Interviewer: The target is a bacterial ureidoglycolate hydrolase, and the binder is a 94-residue minibinder.

Target sequence: MTSTATTANPNIDSNSNSNNEPYAVSNTAPNYLNPDIASDLALLDIPIIKATPESLKGYGFFVDEPDTFDIEITRWPAQGWRKVDEDTGDEGGVTEGTFISSWKGDYLFGRNKAVDGHYIIGYNQRPEIAVDNHNDKPSQLILWHANYHPDGGQMFYPKSNQPFLLPLALPGDDVKPQDFVCFYFNGDRGAYIHANIWHEGVFAIEGEQEFADKQGAVHARISVDFGKEFNCLLRVDLTQLPT

Starting design: GKEKKKKLAKKLLKALEEFEAAKSPGDEDDDYLVSLVTLNQRANDMERHVDKIDKKKVEKAKKTLKKLAKFAEDNPKRKKIVAKMDAILKELGQ

Co-folded model of the target and the binder:
Amino acid sequence: MTSTATTANPNIDSNSNSNNEPYAVSNTAPNYLNPDIASDLALLDIPIIKATPESLKGYGFFVDEPDTFDIEITRWPAQGWRKVDEDTGDEGGVTEGTFISSWKGDYLFGRNKAVDGHYIIGYNQRPEIAVDNHNDKPSQLILWHANYHPDGGQMFYPKSNQPFLLPLALPGDDVKPQDFVCFYFNGDRGAYIHANIWHEGVFAIEGEQEFADKQGAVHARISVDFGKEFNCLLRVDLTQLPT
Amino acid sequence: GKEKKKKLAKKLLKALEEFEAAKSPGDEDDDYLVSLVTLNQRANDMERHVDKIDKKKVEKAKKTLKKLAKFAEDNPKRKKIVAKMDAILKELGQ
Repeated sequence: MTSTATTANPNIDSNSNSNNEPYAVSNTAPNYLNPDIASDLALLDIPIIKATPESLKGYGFFVDEPDTFDIEITRWPAQGWRKVDEDTGDEGGVTEGTFISSWKGDYLFGRNKAVDGHYIIGYNQRPEIAVDNHNDKPSQLILWHANYHPDGGQMFYPKSNQPFLLPLALPGDDVKPQDFVCFYFNGDRGAYIHANIWHEGVFAIEGEQEFADKQGAVHARISVDFGKEFNCLLRVDLTQLPT
Repeated sequence: GKEKKKKLAKKLLKALEEFEAAKSPGDEDDDYLVSLVTLNQRANDMERHVDKIDKKKVEKAKKTLKKLAKFAEDNPKRKKIVAKMDAILKELGQ
């Protein structure tokens, strides 16, 4: 046994070193506007949980005063065994902006104006058959990816008081799809997500919703790809949301 | 055969990369992004499942290409790429 992590961590890619091509030919960095998602993946339903001070314990808490709220920032956080995504860092600092969660057809886009980010954060349909002209409100939320930030937490405060969703999992590089739960927020209060909590943006239930956003300025990112790692996608049944 | 169809699907994916790289002022438009994403998903599906390529899949991809082509109107490089993608889809539909 070496000074590195041990038997449990040989998920270190026993065959990964065969070809270390440059990033452009690597399969490591996701294209958030063209995700590489296999067809016919199993859909794993995750539970929906109403956000309360009790249910949020360990994940985060409510935010009432977004303008004065201070988020956690940790320089040089503890290192797990998952790789930090390229071109992300833990340099400290806080940035503020607007996060826009917007349904267009079967696609849910996230736009983070604080960092000029633009992402597909969810689907109303299996990605391989998703369409751009679906006019009914979404019936499900399908997730392909999640991430966590070891160097800081993130705040989302709804600008319109509409309900919203946060699919989350507790910390751990050994995360599994079954560890995710979807928190339902009624929109009266904002949400703070602790550092190291698995998440993927903030999710409008329908249409378009804007959020005040606070996050680390360069925010280190560690990712999970549910399709590639677990041969599944996560599903939230939007017809089962609290009324 | 299968080898030919797989090659065509890979050419379509490559052409989509070239289309995106030939940037245009309208590229922040949600309709552009959705059309690009949708056509990439169609091409990925066809490349992975060449045995399942049928006329319906090809026609859906052609419809999406028409929407994407609106973002090539003032871009000569993109117009050439659209013509290439249209030819590839026609051949995949045979």

Where do they meet?

Designer: On target strands carrying K104, Y107, F109 and R111, and on loops around N34 and E128. The binder's second helix supplies most of the contacts, with a hydrophobic middle and charged ends. Every structure and binding outcome here is computed, not measured.

Interviewer: Would a variant with R to Y at position 42 and R to L at position 48 bind better or worse than the start?

Designer: Far worse, by prediction. Binder R42 hydrogen-bonds to the backbone of target E128 and A130, while R48 pairs with target D36. The variant has no reliable placement, perhaps because both long, charged donors are gone.

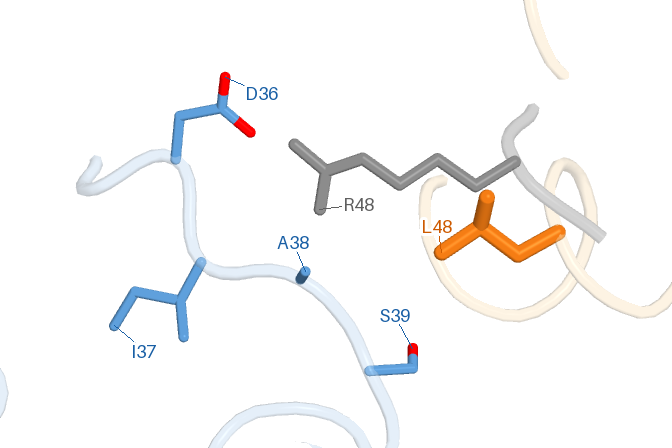
R to L at position 48, with the old side chain gray, the new one orange, and target D36, I37, A38 and S39 blue. The close-ups each come from a single predicted structure, whose polar contacts are dashed; only those that persist from model to model count as bonds in the text.

Interviewer: If we change R to N at position 42 and K to N at position 67, do we lose affinity?

Designer: No, predicted affinity is kept. Binder N42 only grazes target E128, and N67, on the third helix, replaces a salt bridge to target D132 with a hydrogen bond. Neither charge seems essential. The start remains our working design.

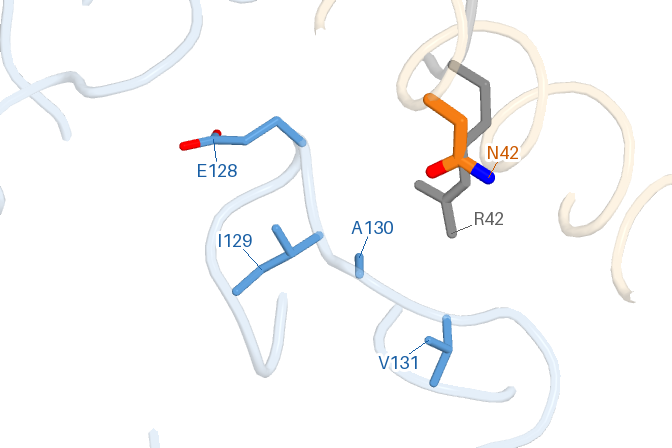
R to N at position 42, with target E128, I129 and A130.

Interviewer: Will N to F at position 44 and R to G at position 48 let the binder engage more strongly?

Designer: Yes, more strongly in the model. Binder N44 has no lasting contact, whereas F44 lies against target D36, I37 and A38, the stretch that R48 gives up. The ring may outweigh the lost salt bridge, though neither change is isolated. Both carry forward.

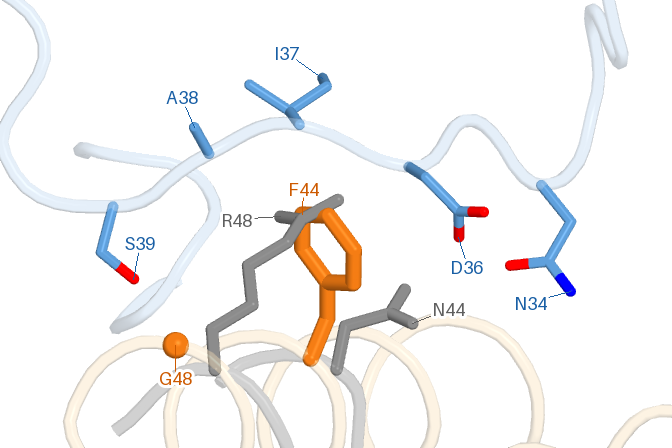
N to F at position 44 and R to G at position 48, with target D36, I37 and A38.

Interviewer: Rate N to Y at position 40 with F to N at position 44: helps, hurts, or neutral?

Designer: It helps predicted binding, and both changes stay. Binder N40 hydrogen-bonds to target N34 and D36; Y40 instead bonds to target N31 and rests against L33 and N34. The restored N44 bonds to target N34. Tyrosine's ring and hydroxyl plausibly suit this partly polar loop, but the pose also shifts, with binder D30 replacing D31 as the partner of target K104.

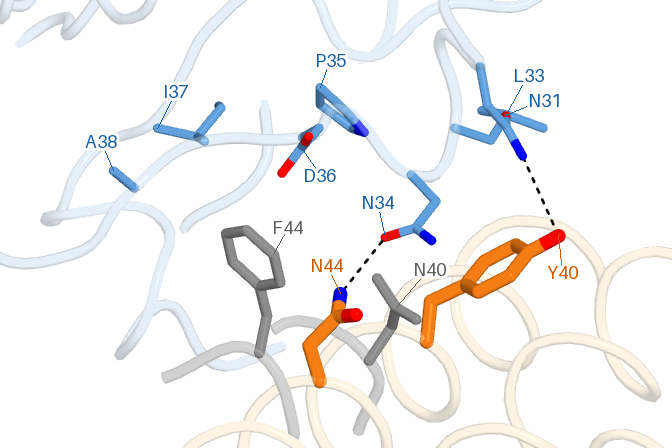
N to Y at position 40 and F to N at position 44, with target N31, L33 and N34.

Interviewer: How do V to A at position 37 and D to Y at position 45 alter recognition?

Designer: Predicted recognition worsens sharply. Binder V37 nestles among target L33, Y107, F109 and I120, while alanine reaches only Y107. Binder D45 has no stable contact, and tyrosine there just brushes target E128. An underfilled hydrophobic patch is the likely cost.

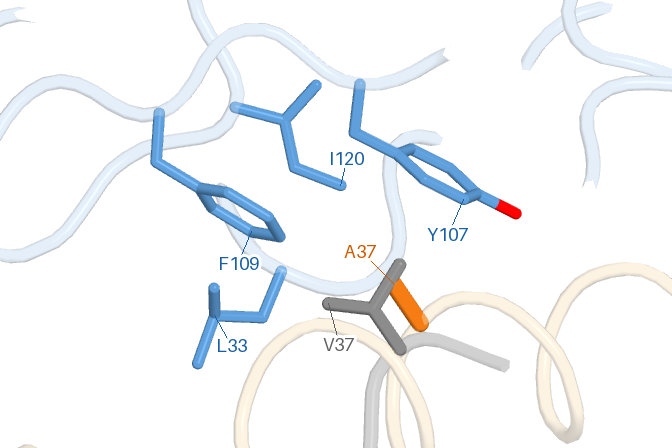
V to A at position 37, with target L33, Y107, F109 and I120.

Interviewer: Would L to N at position 33 with V to H at position 34 bind better or worse than the working design?

Designer: Much worse, the model says, with no dependable pose. Binder L33 normally touches target L33, F109, R111 and H118, and V34 meets target K104 and D132. Polar replacements probably disrupt that packing.

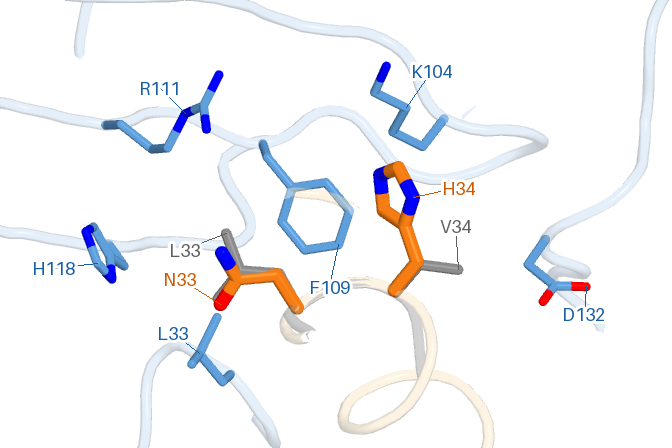
L to N at position 33 and V to H at position 34, overlaid on the earlier pose, with target K104, F109 and H118.

Interviewer: If we change L to P at position 13 and Y to S at position 40, do we lose affinity?

Designer: Yes, predicted affinity falls. Serine hydrogen-bonds to target N34 but loses the ring's contacts, and the pose moves. Binder L13 only skims target N34; proline loses that touch and may also distort the first helix.

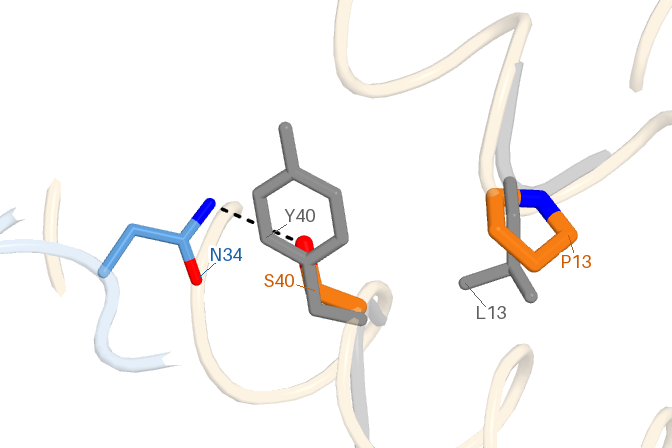
Y to S at position 40 and L to P at position 13, with target N34 and the old binder overlaid on the new pose.

Interviewer: Will V to M at position 37 and Q to R at position 41 strengthen engagement?

Designer: No, it is predicted to be far weaker. Binder V37 fills the hydrophobic patch, and Q41 bonds to the backbone of target E128. Either longer replacement might crowd the interface, but without a trustworthy pose I cannot say which.

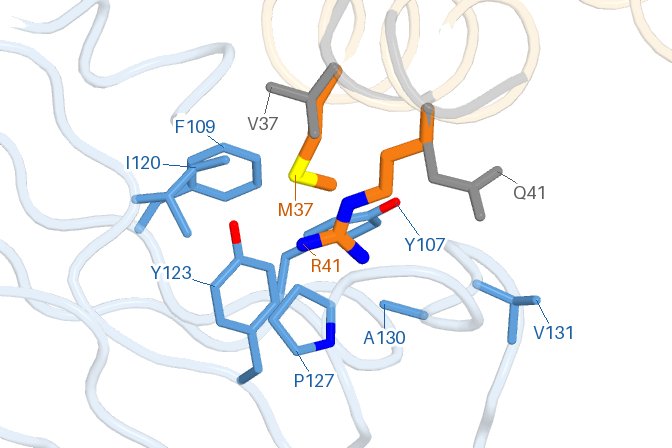
V to M at position 37 and Q to R at position 41, overlaid on the earlier pose, with target Y107, I120 and A130.

Interviewer: Does L to Y at position 33 with V to W at position 37 help, hurt, or do neither?

Designer: It hurts badly in the prediction, leaving no convincing placement. Both original side chains contact target L33 and F109, where large aromatics may not fit.

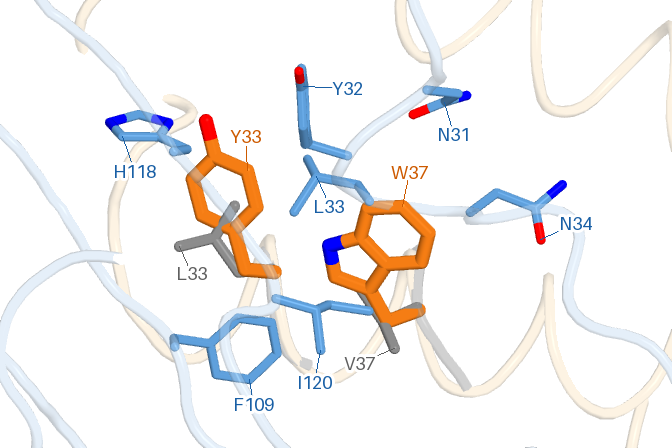
L to Y at position 33 and V to W at position 37, overlaid on the earlier pose, with target L33, F109 and I120.

Interviewer: How do Y to F at position 32 and T to I at position 38 affect recognition?

Designer: Modelled recognition worsens. Neither ring at binder position 32 holds a target contact. Isoleucine leans on target Y107 and D132 but cannot make threonine's hydrogen bond to D132, which may explain the decline. Binder D30 and Q41 also lose their bonds to target K104 and E128, though other contacts form.

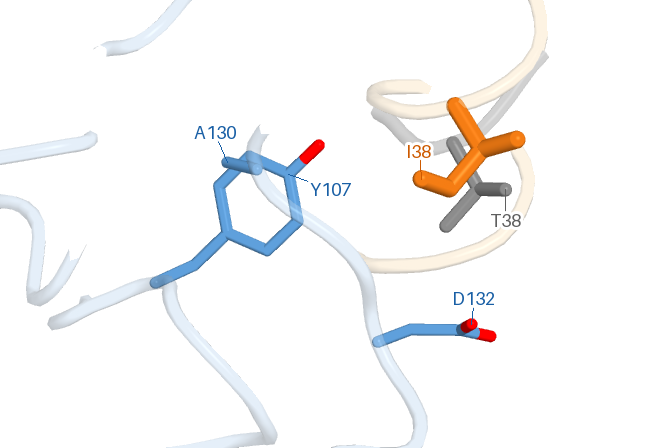
T to I at position 38, with target Y107, A130 and D132.

Interviewer: Would Y to I at position 40 with Q to F at position 41 bind better or worse?

Designer: Far worse, as computed, with no settled pose. Neither new side chain can hydrogen-bond, so the links to target N31 and E128 presumably disappear together.

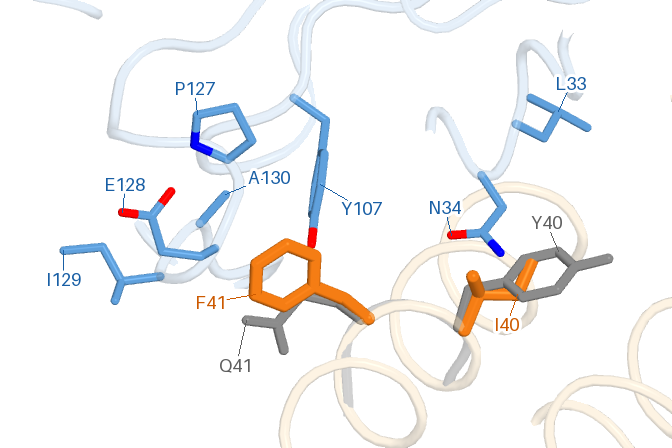
Y to I at position 40 and Q to F at position 41, overlaid on the earlier pose, with target L33, N34 and E128.

Interviewer: If we change V to Y at position 34 and Q to D at position 41, do we lose affinity?

Designer: Yes, expected affinity falls steeply. Tyrosine keeps contact with target K104 but trades D132 for F109, and binder D30 loses its salt bridge to K104. Aspartate bonds to target Y107 instead of the E128 backbone; it may be too short, and poorly matched to that acidic loop.

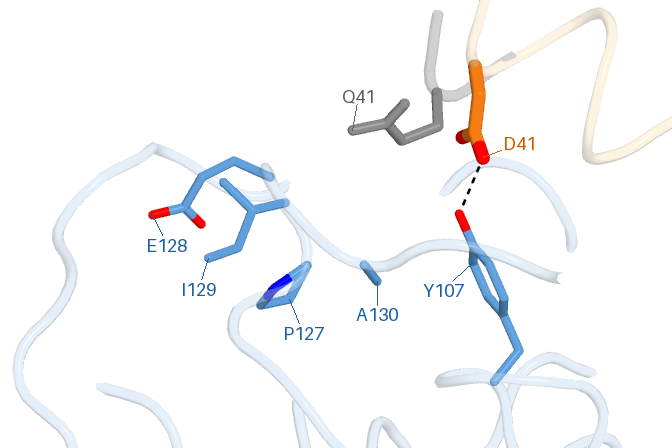
Q to D at position 41, with target Y107, P127 and E128.

Interviewer: Will V to M at position 37 and T to S at position 38 make the binder engage more strongly?

Designer: No, much less strongly by prediction. No credible pose shows what becomes of valine's packing or threonine's bond to target D132. Both variants containing M37 fare badly, which casts suspicion on methionine without isolating it.

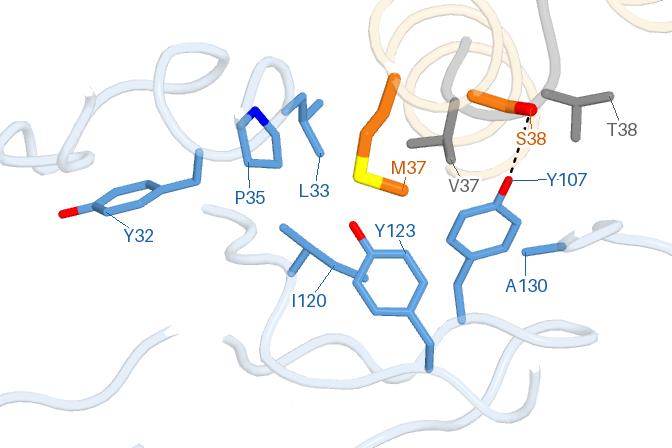
V to M at position 37 and T to S at position 38, with target L33, Y107 and I120.

Interviewer: Rate Q to R at position 41 with G to R at position 48.

Designer: It helps predicted binding, and both enter the working design. Binder R41 keeps glutamine's bond to the target E128 backbone, adds one to A130, and lies along E128, I129 and A130. Where glycine has no lasting contact, R48 regains the salt bridge to target D36 and the bond to the I37 backbone. Arginine's reach and charge seem to suit both acidic loops, so the earlier setback with R41 may owe more to M37.

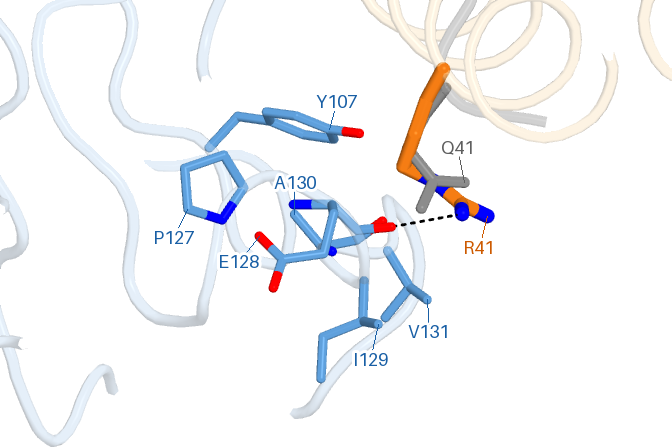
Q to R at position 41, with target E128, I129 and A130.

Interviewer: How do E to N at position 20 and L to M at position 33 alter recognition?

Designer: It worsens in the model. Binder E20, on the first helix, hydrogen-bonds to target N31, while the shorter asparagine merely grazes target L33. Methionine keeps leucine's target partners, L33, F109 and H118. The lost bond may be responsible, though methionine's flexibility could also cost something.

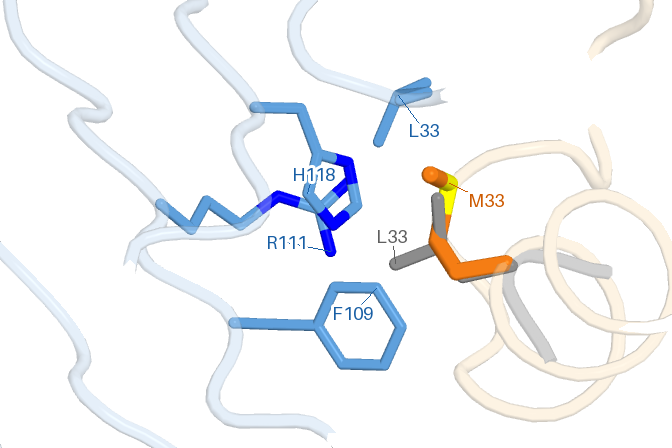
L to M at position 33, with target L33, F109 and H118.

Interviewer: Would Y to N at position 40 with R to F at position 41 bind better or worse?

Designer: Far worse, by prediction, and its placement is uncertain. Asparagine lacks the ring that meets target L33 and N34, and phenylalanine cannot supply arginine's backbone bonds. The starting design docks with N40, so I suspect F41 more.

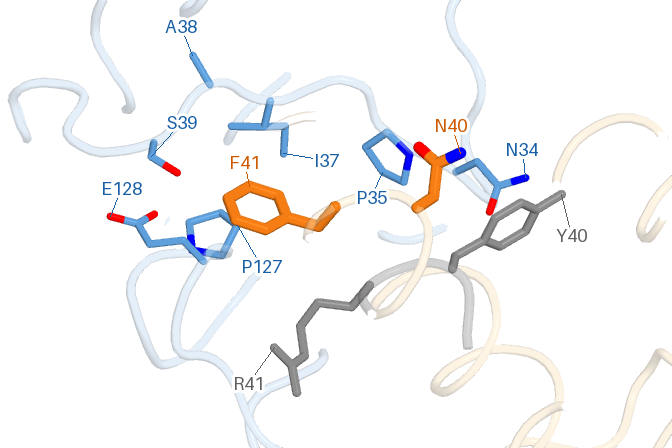
Y to N at position 40 and R to F at position 41, with target N34, P127 and E128.

Interviewer: Which design is best overall?

Designer: The one that gains R41 and recovers R48: GKEKKKKLAKKLLKALEEFEAAKSPGDEDDDYLVSLVTLYRRANDMERHVDKIDKKKVEKAKKTLKKLAKFAEDNPKRKKIVAKMDAILKELGQ

Its modelled interface is confident, and its predicted binding is far better than the start's. Since positions 44 and 48 revert, the only net changes are N to Y at position 40 and Q to R at position 41.

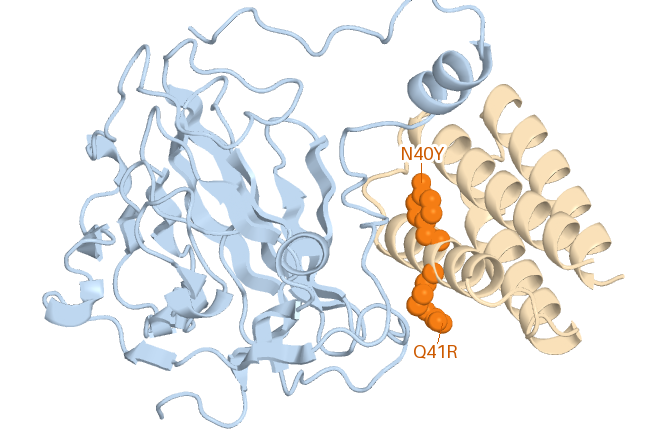
The final complex, with the target pale blue, the binder pale orange, and side chains that differ from the start as orange spheres.

Interviewer: So what does this target want from a binder?

Designer: The predictions favor a helix with modest aliphatic side chains at its center: L33 and V37 against the patch around target F109, and V34 beside target K104. Around them, they favor acidic D30 for target K104 and R111, T38 for target D132, and E20, Y40 and N44 for hydrogen bonds to target N31 and N34, with the tyrosine adding packing. Arginines at 41 and 48 reach the target's E128 and D36 loops.

Because the changes come in pairs, individual preferences are inferences. Still, the predictions argue against shrinking or enlarging position 37, putting polar or bulky residues at 33 and 34, removing the hydroxyl at 38 or the ring at 40, and making 41 aromatic or acidic.